# Mutating a nanobody against a Lactococcus lactis YCII-related domain-containing protein

Target sequence: MFLVEINIKETELNKLTETEATMMLEQHRKWFNNYAEKGTFLLVGPFKNSGMSGMIISKNDNIELLQAIISEDVYYPNLAEYSIREFSANIISDKLKNYKGE

Starting nanobody, numbered sequentially rather than by an antibody scheme: QVQLAESGGGLVQAGGSLRLSCAASGRTSSIKALGWFRQAPGKERDFVAGIFVADGSTYYADSVKGRFTITRDNYKNTLYLQMDSLKPEDTAVYYCKGILNFISESEPFHVWGQGTLVTVSS

Predicted complex (target, then binder):
Amino acid sequence: MFLVEINIKETELNKLTETEATMMLEQHRKWFNNYAEKGTFLLVGPFKNSGMSGMIISKNDNIELLQAIISEDVYYPNLAEYSIREFSANIISDKLKNYKGE
Amino acid sequence: QVQLAESGGGLVQAGGSLRLSCAASGRTSSIKALGWFRQAPGKERDFVAGIFVADGSTYYADSVKGRFTITRDNYKNTLYLQMDSLKPEDTAVYYCKGILNFISESEPFHVWGQGTLVTVSS
Repeated sequence: MFLVEINIKETELNKLTETEATMMLEQHRKWFNNYAEKGTFLLVGPFKNSGMSGMIISKNDNIELLQAIISEDVYYPNLAEYSIREFSANIISDKLKNYKGE
Repeated sequence: QVQLAESGGGLVQAGGSLRLSCAASGRTSSIKALGWFRQAPGKERDFVAGIFVADGSTYYADSVKGRFTITRDNYKNTLYLQMDSLKPEDTAVYYCKGILNFISESEPFHVWGQGTLVTVSS
């Protein structure tokens, strides 16, 4: 599996009008919602108390495919920083779905 | 880089129509979004309409919704604004704007055209 961390650059985003920033956020949400519906993104959520940042748990197809998917995000490459770490999901609780939105 | 050139402005009677064009040249594959802004005398530059390249999603200011239509010709790298039911309040210099992908943070992430004047007479 891959852990993707996304840190949006607020200083760069502030160079846009509020209307433009709102439209870009909607495009960003469409992007991760589309891949969540496809089953590529298995868990998506913002970090609390960390500014404009969040994480994605992605299924493990290959790193090159994941990098291509990330390049489709409206903030790529210059309005956000992206980090990718591969990990093994040794334990997954069957209760994980109970905490959606928490 | 990317250069944007607007055309199609002019004088038109209230209730009339105009079509603006914005021709993009240079590294046009770096364009992620295109839009129209306008600036009336003594006012700030206001958003009019925008389109995202990846999925073609369009956005409109409330003041123009239902009257203006933004479209893009991917083959010609040209952005259009069809303006119908024009009002004197639509009188402004209209600017094309591009939001760009680029690898270096030292490069500008947006670009403006020079503007084209639209005058709507009552």

All structures and binding outcomes here are computed, and none has been checked by experiment.

## p.Lys32Arg and p.Tyr59Leu

The nanobody's CDR1 Lys32 hydrogen-bonds to target Asn78 and the backbone of Val74 and Tyr76. In CDR2, Tyr59 rests on target Met23 and hydrogen-bonds to Gln27.

Predicted affinity is far lower than for the starting design, and no reliable binding mode emerges. Arginine's bulkier tip may fit the target loop poorly, or leucine may miss the ring's packing.

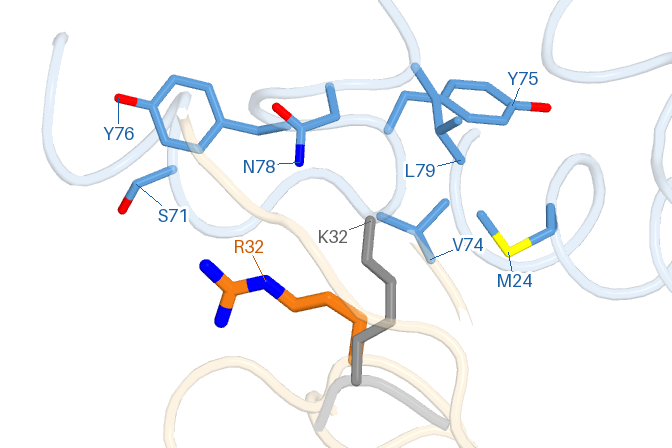
Binder p.Lys32Arg near target Val74, Tyr76 and Asn78, with the old side chain gray, the new one orange and target residues blue. Each close-up shows one of several predicted models, with close polar atoms joined by dashes; some don't hold up in repeat predictions, and the text doesn't count them.

## p.Asp55Glu, p.Asn101Tyr, p.Glu105Leu and p.Phe109Tyr

CDR2 Asp55 grazes target Gln27 and Lys30. In CDR3, Asn101 lies against target Pro77, Glu105 brushes Lys9, and Phe109 meets Lys15, Leu16 and Leu79.

The calculation strongly disfavors this variant and cannot place it with confidence. Tyrosine might crowd position 101, though any of the mutations could be responsible.

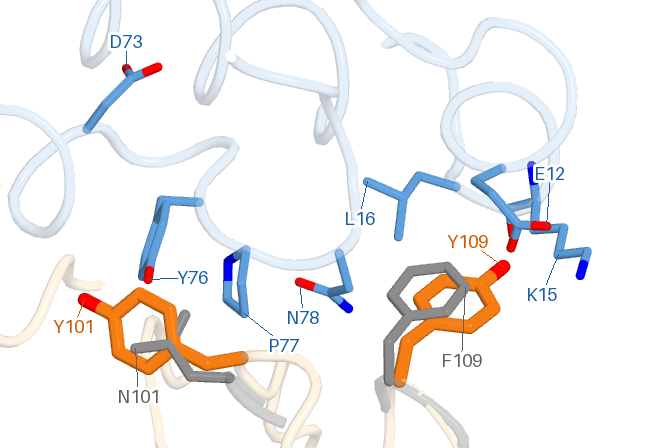
Binder p.Phe109Tyr and p.Asn101Tyr overlaid on the earlier design's pose, near target Lys15, Leu16 and Pro77.

## p.Phe52Gly, p.Asp55Gly, p.Ser57Asp and p.Glu105Asp

CDR2 Phe52 covers target Met23, Met24, Gln27 and Val74, while Ser57 hydrogen-bonds to Gln27 and Lys30. Binder Asp55 and Glu105 make only glancing contact.

This variant is predicted to bind much worse, with its position unresolved. Glycine at 52 probably leaves a largely hydrophobic patch uncovered.

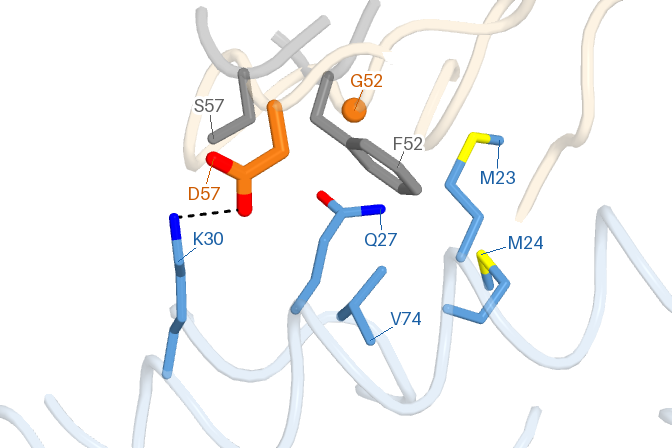
Binder p.Phe52Gly and p.Ser57Asp beside target Met23, Met24, Gln27 and Lys30.

## p.Lys32Ile, p.Phe52Thr, p.Ser57Ile and p.Glu105Gln

These mutations replace the binder's hydrogen-bonding Lys32 and Ser57, the Phe52 ring over the target's methionines, and peripheral Glu105.

The set is predicted to be severely damaging, and the starting design remains the running best. No dependable complex is modelled, but isoleucine side chains cannot hydrogen-bond, and threonine offers much less surface than phenylalanine.

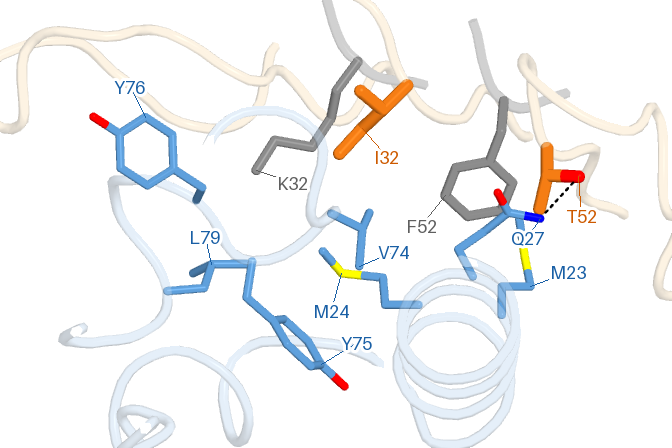
Binder p.Lys32Ile and p.Phe52Thr near target Met23, Met24, Val74 and Tyr76.

## p.Ala54Ile, p.Asn101Gly and p.Phe109Trp

CDR2 Ala54 has no consistent partner. Binder Asn101 touches target Pro77, and Phe109 lies against Lys15, Leu16 and Leu79.

Predicted affinity is higher, and this variant becomes the running best. Ile54 reaches target Glu72, while Gly101 only skims Pro77 and Asn78. Trp109 keeps the old contacts, extends to target Glu12 and Asn78, and hydrogen-bonds to Glu12. Binder Lys32 trades its bonds to Val74 and Asn78 for the backbone of Ser71 and Asp73. The indole's larger surface and NH donor plausibly help, although the mutations are not tested separately.

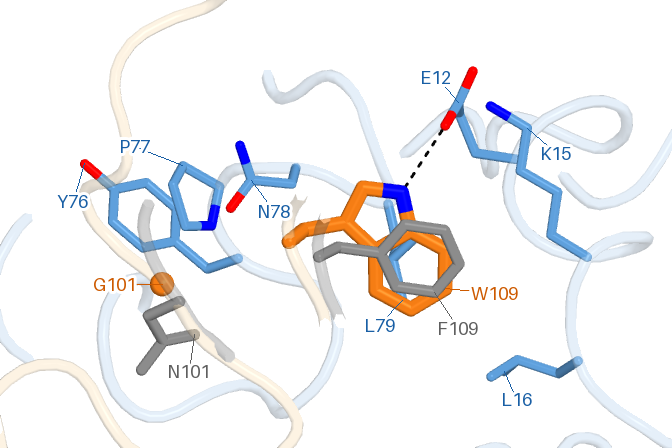
Binder p.Phe109Trp and p.Asn101Gly with target Glu12, Lys15, Leu16, Pro77 and Leu79.

## p.Asp55Asn, p.Ser57Ala, p.Ile99Leu and p.Trp109Phe

Binder Asp55 sits loosely by target Gln27 and Lys30, Ser57 hydrogen-bonds to Lys30, and CDR3 Ile99 grazes Leu16, Glu20 and Met24. Trp109 holds its bond to target Glu12.

The calculation disfavors the combination. Asn55 bonds to target Gln27 and Leu99 contacts Met24, but Ala57 loses Lys30 and Phe109 loses Glu12. Removing those hydrogen-bonding groups may outweigh the gains.

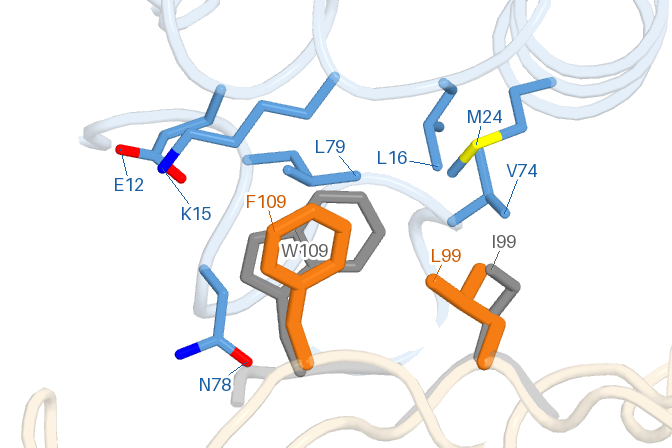
Binder p.Trp109Phe and p.Ile99Leu near target Glu12, Leu16, Met24 and Leu79.

## p.Ala33Val and p.Phe102Thr

CDR1 Ala33 makes no lasting contact, and CDR3 Phe102 leans on target Tyr76.

The pair is predicted to be advantageous and is carried forward. Val33 lightly touches target Met23, Met24 and Val74, the Thr102 backbone hydrogen-bonds to Asn78, and binder Ile99 settles against Met24. A smaller residue at 102 may let the backbone approach the target, while valine may help fill space by the methionines.

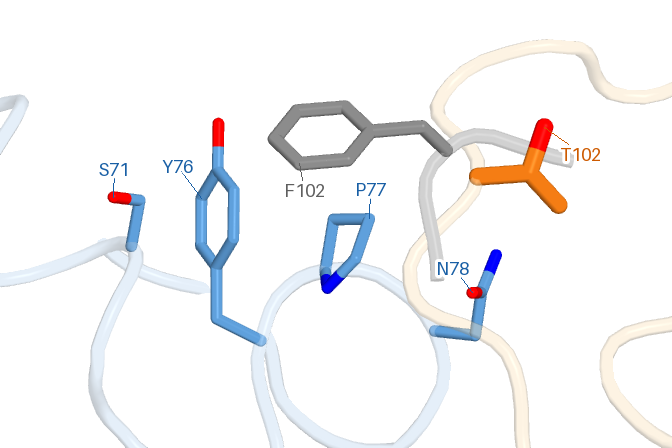
Binder p.Phe102Thr beside target Tyr76, Pro77 and Asn78.

## p.Ser57Thr, p.Ile103Asp and p.Trp109Leu

Binder Ser57 now only brushes target Gln27 and Lys30, and CDR3 Ile103 has no regular partner. Trp109 spans target Glu12, Lys15, Leu16, Asn78 and Leu79.

Predicted affinity is lower than for the running best. Thr57 bonds to target Lys30, the binder's Leu100 backbone bonds to Asn78, and Asp103 grazes Pro77. Leu109, however, loses Lys15, Leu16 and the Glu12 hydrogen bond, suggesting that it is too small for this site.

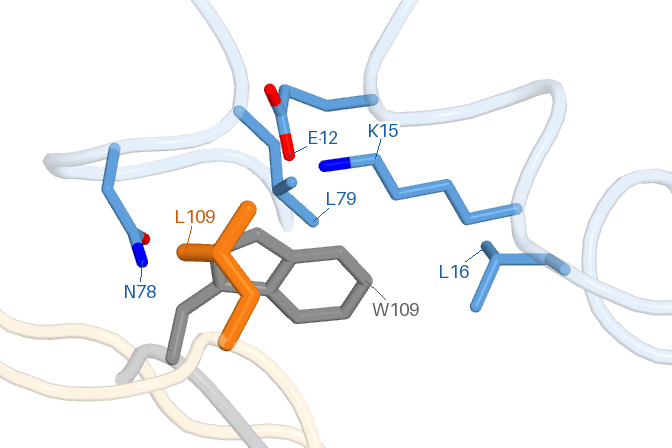
Binder p.Trp109Leu among target Glu12, Lys15, Leu16, Asn78 and Leu79.

## p.Asp55Ile and p.Gly101Glu

In the running best, Asp55 hydrogen-bonds to target Gln27 and forms a salt bridge with Lys30. Binder Gly101 lies just beside target Tyr76, Pro77 and Asn78.

Binding is predicted to be far worse, and the placement becomes uncertain. Isoleucine cannot pair with lysine's charge, and glutamate may not fit where glycine sits.

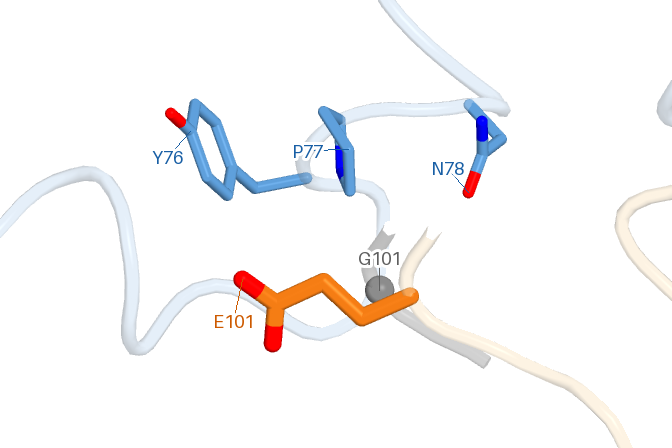
Binder p.Gly101Glu next to target Tyr76, Pro77 and Asn78.

## p.His110Leu

CDR3 His110 has no persistent contact with the target.

The calculation favors this single mutation, giving a new running best. Both Leu110 and binder Ile99 now rest against target Leu16. The gain belongs to this mutation alone, probably because a nonpolar side chain suits the neighboring leucine.

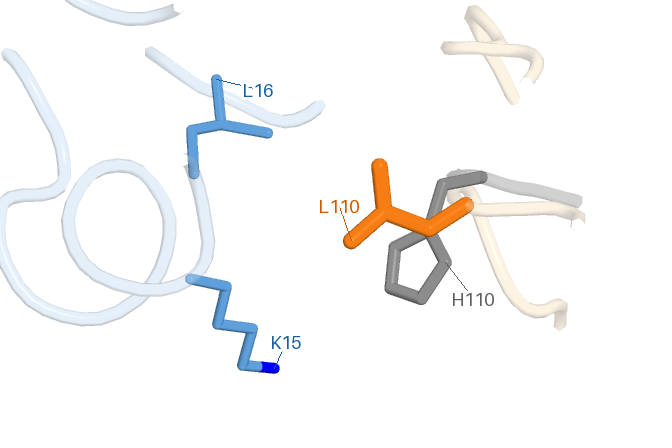
Binder p.His110Leu near target Lys15 and Leu16.

## p.Ser29Asp, p.Ser57Thr, p.Tyr59Phe and p.Ile103Leu

CDR1 Ser29 makes no steady contact. Binder Ser57 bonds to target Lys30, Tyr59 lies on Met23, and Ile103 skims Tyr76 and Pro77.

This variant is predicted to bind better and becomes the running best. Asp29 remains unengaged, Thr57 keeps the Lys30 bond, Phe59 adds target Thr19, and Leu103 sits more firmly on Tyr76 and Pro77. In the framework, Phe37 gains target Thr17 and Phe47 shifts from Met23 to Glu20, while binder Leu110 loses Leu16. Closer nonpolar packing may explain the net gain.

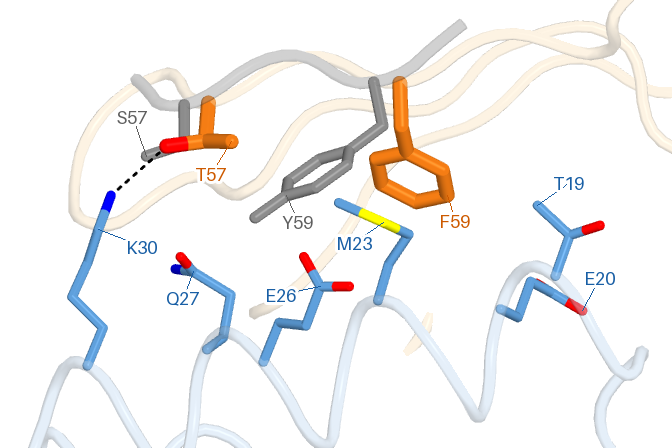
Binder p.Tyr59Phe and p.Ser57Thr with target Thr19, Met23, Gln27 and Lys30.

## p.Phe59Ile and p.Gly101Pro

Binder Phe59 covers target Thr19 and Met23, and Gly101 makes light contact with Tyr76, Pro77 and Asn78.

The pair is predicted to be highly damaging. Ile59 retains only Met23. Pro101 presses on target Tyr75, Tyr76 and Leu79, and binder Glu105 pairs with Lys9, but Lys32 loses its Tyr76 bond and the recent framework gains disappear. Rigid proline may displace the binder, so added contacts need not mean a better fit.

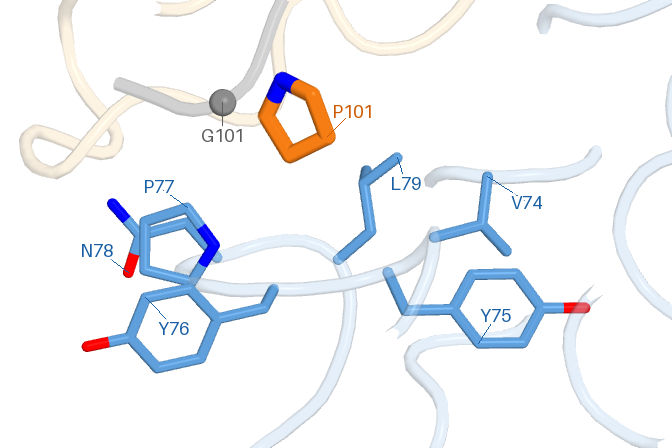
Binder p.Gly101Pro against target Tyr75, Tyr76 and Leu79.

## p.Phe52Trp, p.Asp55Glu and p.Phe59Met

Binder Phe52 lies across target Met23, Met24, Gln27 and Val74. Asp55 bonds to Gln27 and Lys30, and Phe59 meets Thr19 and Met23.

Predicted affinity falls sharply. Trp52 keeps only Val74, Met59 keeps only Met23, and Glu55 merely grazes Gln27. The binder's salt bridge and Thr57 hydrogen bond to target Lys30 both vanish. The larger residues at 52 and 55 may push CDR2 out of register.

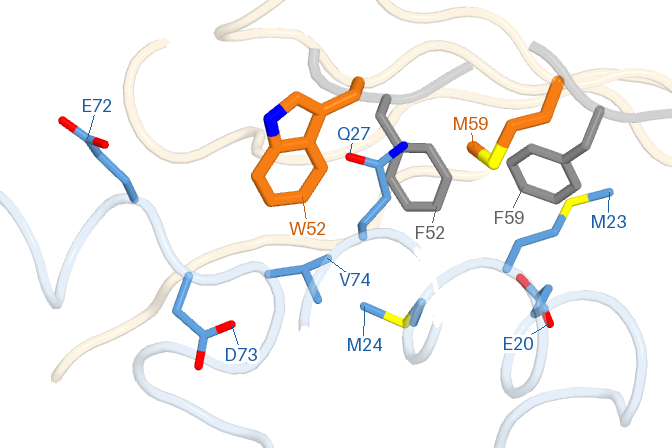
Binder p.Phe52Trp and p.Phe59Met near target Met23, Met24, Gln27 and Val74.

## p.Phe59Tyr and p.Trp109Leu

Binder Phe59 contacts target Thr19 and Met23, while Trp109 bonds to Glu12 and bridges Lys15, Leu16, Asn78 and Leu79.

This variant is strongly disfavored by the calculation. Tyr59 loses Thr19, and Leu109 retains only Lys15 and Leu79. Binder Leu103 and Glu105 gain polar contacts, but Lys32, Phe47 and Ile54 each lose a partner. Since tyrosine served at 59 in earlier running bests, losing the indole is the likelier cause.

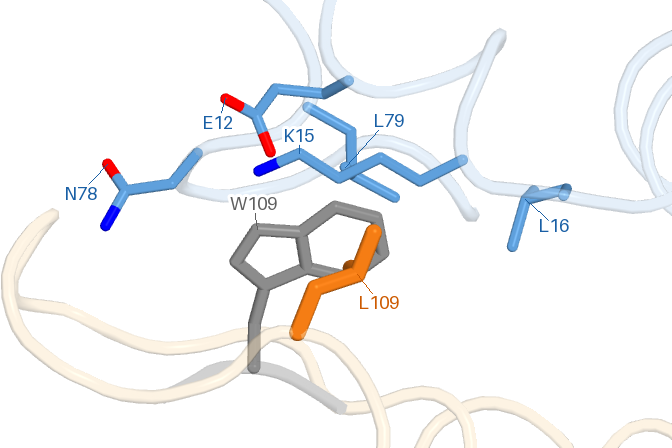
Binder p.Trp109Leu with target Glu12, Lys15, Leu16 and Leu79.

## p.Phe52Val, p.Ile54Tyr, p.Lys97Asn and p.Thr102Tyr

Binder Phe52 caps the target's methionine patch and Ile54 touches Glu72. CDR3 Lys97 forms a salt bridge with target Glu20, and Thr102 hydrogen-bonds to Asn78 through backbone and side chain.

Much worse binding is predicted. Val52 loses Met24 and Val74, Tyr54 and Asn97 only brush their partners, and Tyr102 disengages. Binder Thr57 switches from Lys30 to Gln27. With packing, charge pairing and hydrogen bonding all diminished, no single cause stands out.

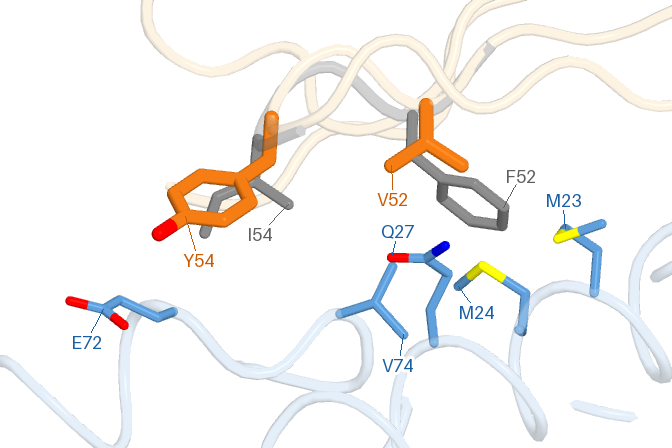
Binder p.Phe52Val and p.Ile54Tyr near target Met23, Met24, Glu72 and Val74.

## p.Phe52Tyr, p.Asp55Asn and p.Leu103Phe

Binder Phe52 contacts target Met23, Met24, Gln27 and Val74, Asp55 pairs with Gln27 and Lys30, and Leu103 rests on Tyr76 and Pro77.

Predicted affinity is much lower. Tyr52 bonds to the target's Glu72 backbone but leaves both methionines. Neutral Asn55 keeps only Gln27, Thr57 also loses Lys30, and Phe103 preserves leucine's contacts. The new hydroxyl may draw the ring off its patch, compounding the lost salt bridge.

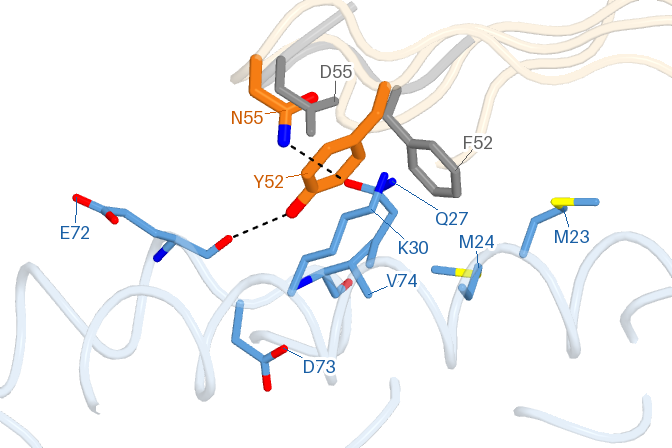
Binder p.Phe52Tyr and p.Asp55Asn with target Met23, Met24, Gln27, Lys30 and Glu72.

## What the predictions favor

The best design overall is predicted to bind far better than the start, with a confidently modelled interface. It carries p.Ser29Asp, p.Ala33Val, p.Ala54Ile, p.Ser57Thr, p.Tyr59Phe, p.Asn101Gly, p.Phe102Thr, p.Ile103Leu, p.Phe109Trp and p.His110Leu.

Final sequence: QVQLAESGGGLVQAGGSLRLSCAASGRTDSIKVLGWFRQAPGKERDFVAGIFVIDGTTFYADSVKGRFTITRDNYKNTLYLQMDSLKPEDTAVYYCKGILGTLSESEPWLVWGQGTLVTVSS

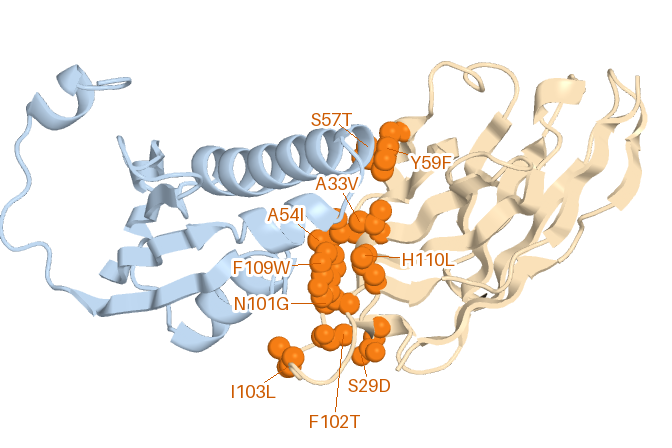
The final complex, with the target pale blue, the binder pale orange and side chains that differ from the start as orange spheres.

Along the target's helical face, the predictions favor phenylalanine at binder position 52 over Met23 and Met24, with aromatic rings at 37, 47 and 59 covering the stretch from Thr17 to Met23. Polar partners flank this patch: binder Lys97 for target Glu20, Asp55 for Gln27 and Lys30, and a small hydroxyl residue at 57 for Lys30.

Around the target's Ser71 to Leu79 segment, they favor binder Lys32 donating to backbone carbonyls, compact Gly101, Thr102 bonding to Asn78, and aliphatic residues at 54 and 103. Binder Trp109 links this segment to target Glu12, Lys15 and Leu16, with nonpolar residues at 99 and 110 nearby.

The changes to avoid are replacing binder Phe52 or Lys32, shrinking Trp109, removing the ring at 59, losing the charge pairs at 55 and 97, and placing bulky or rigid residues at 101. Each appears only alongside other mutations, so these cautions are inferences from combined variants.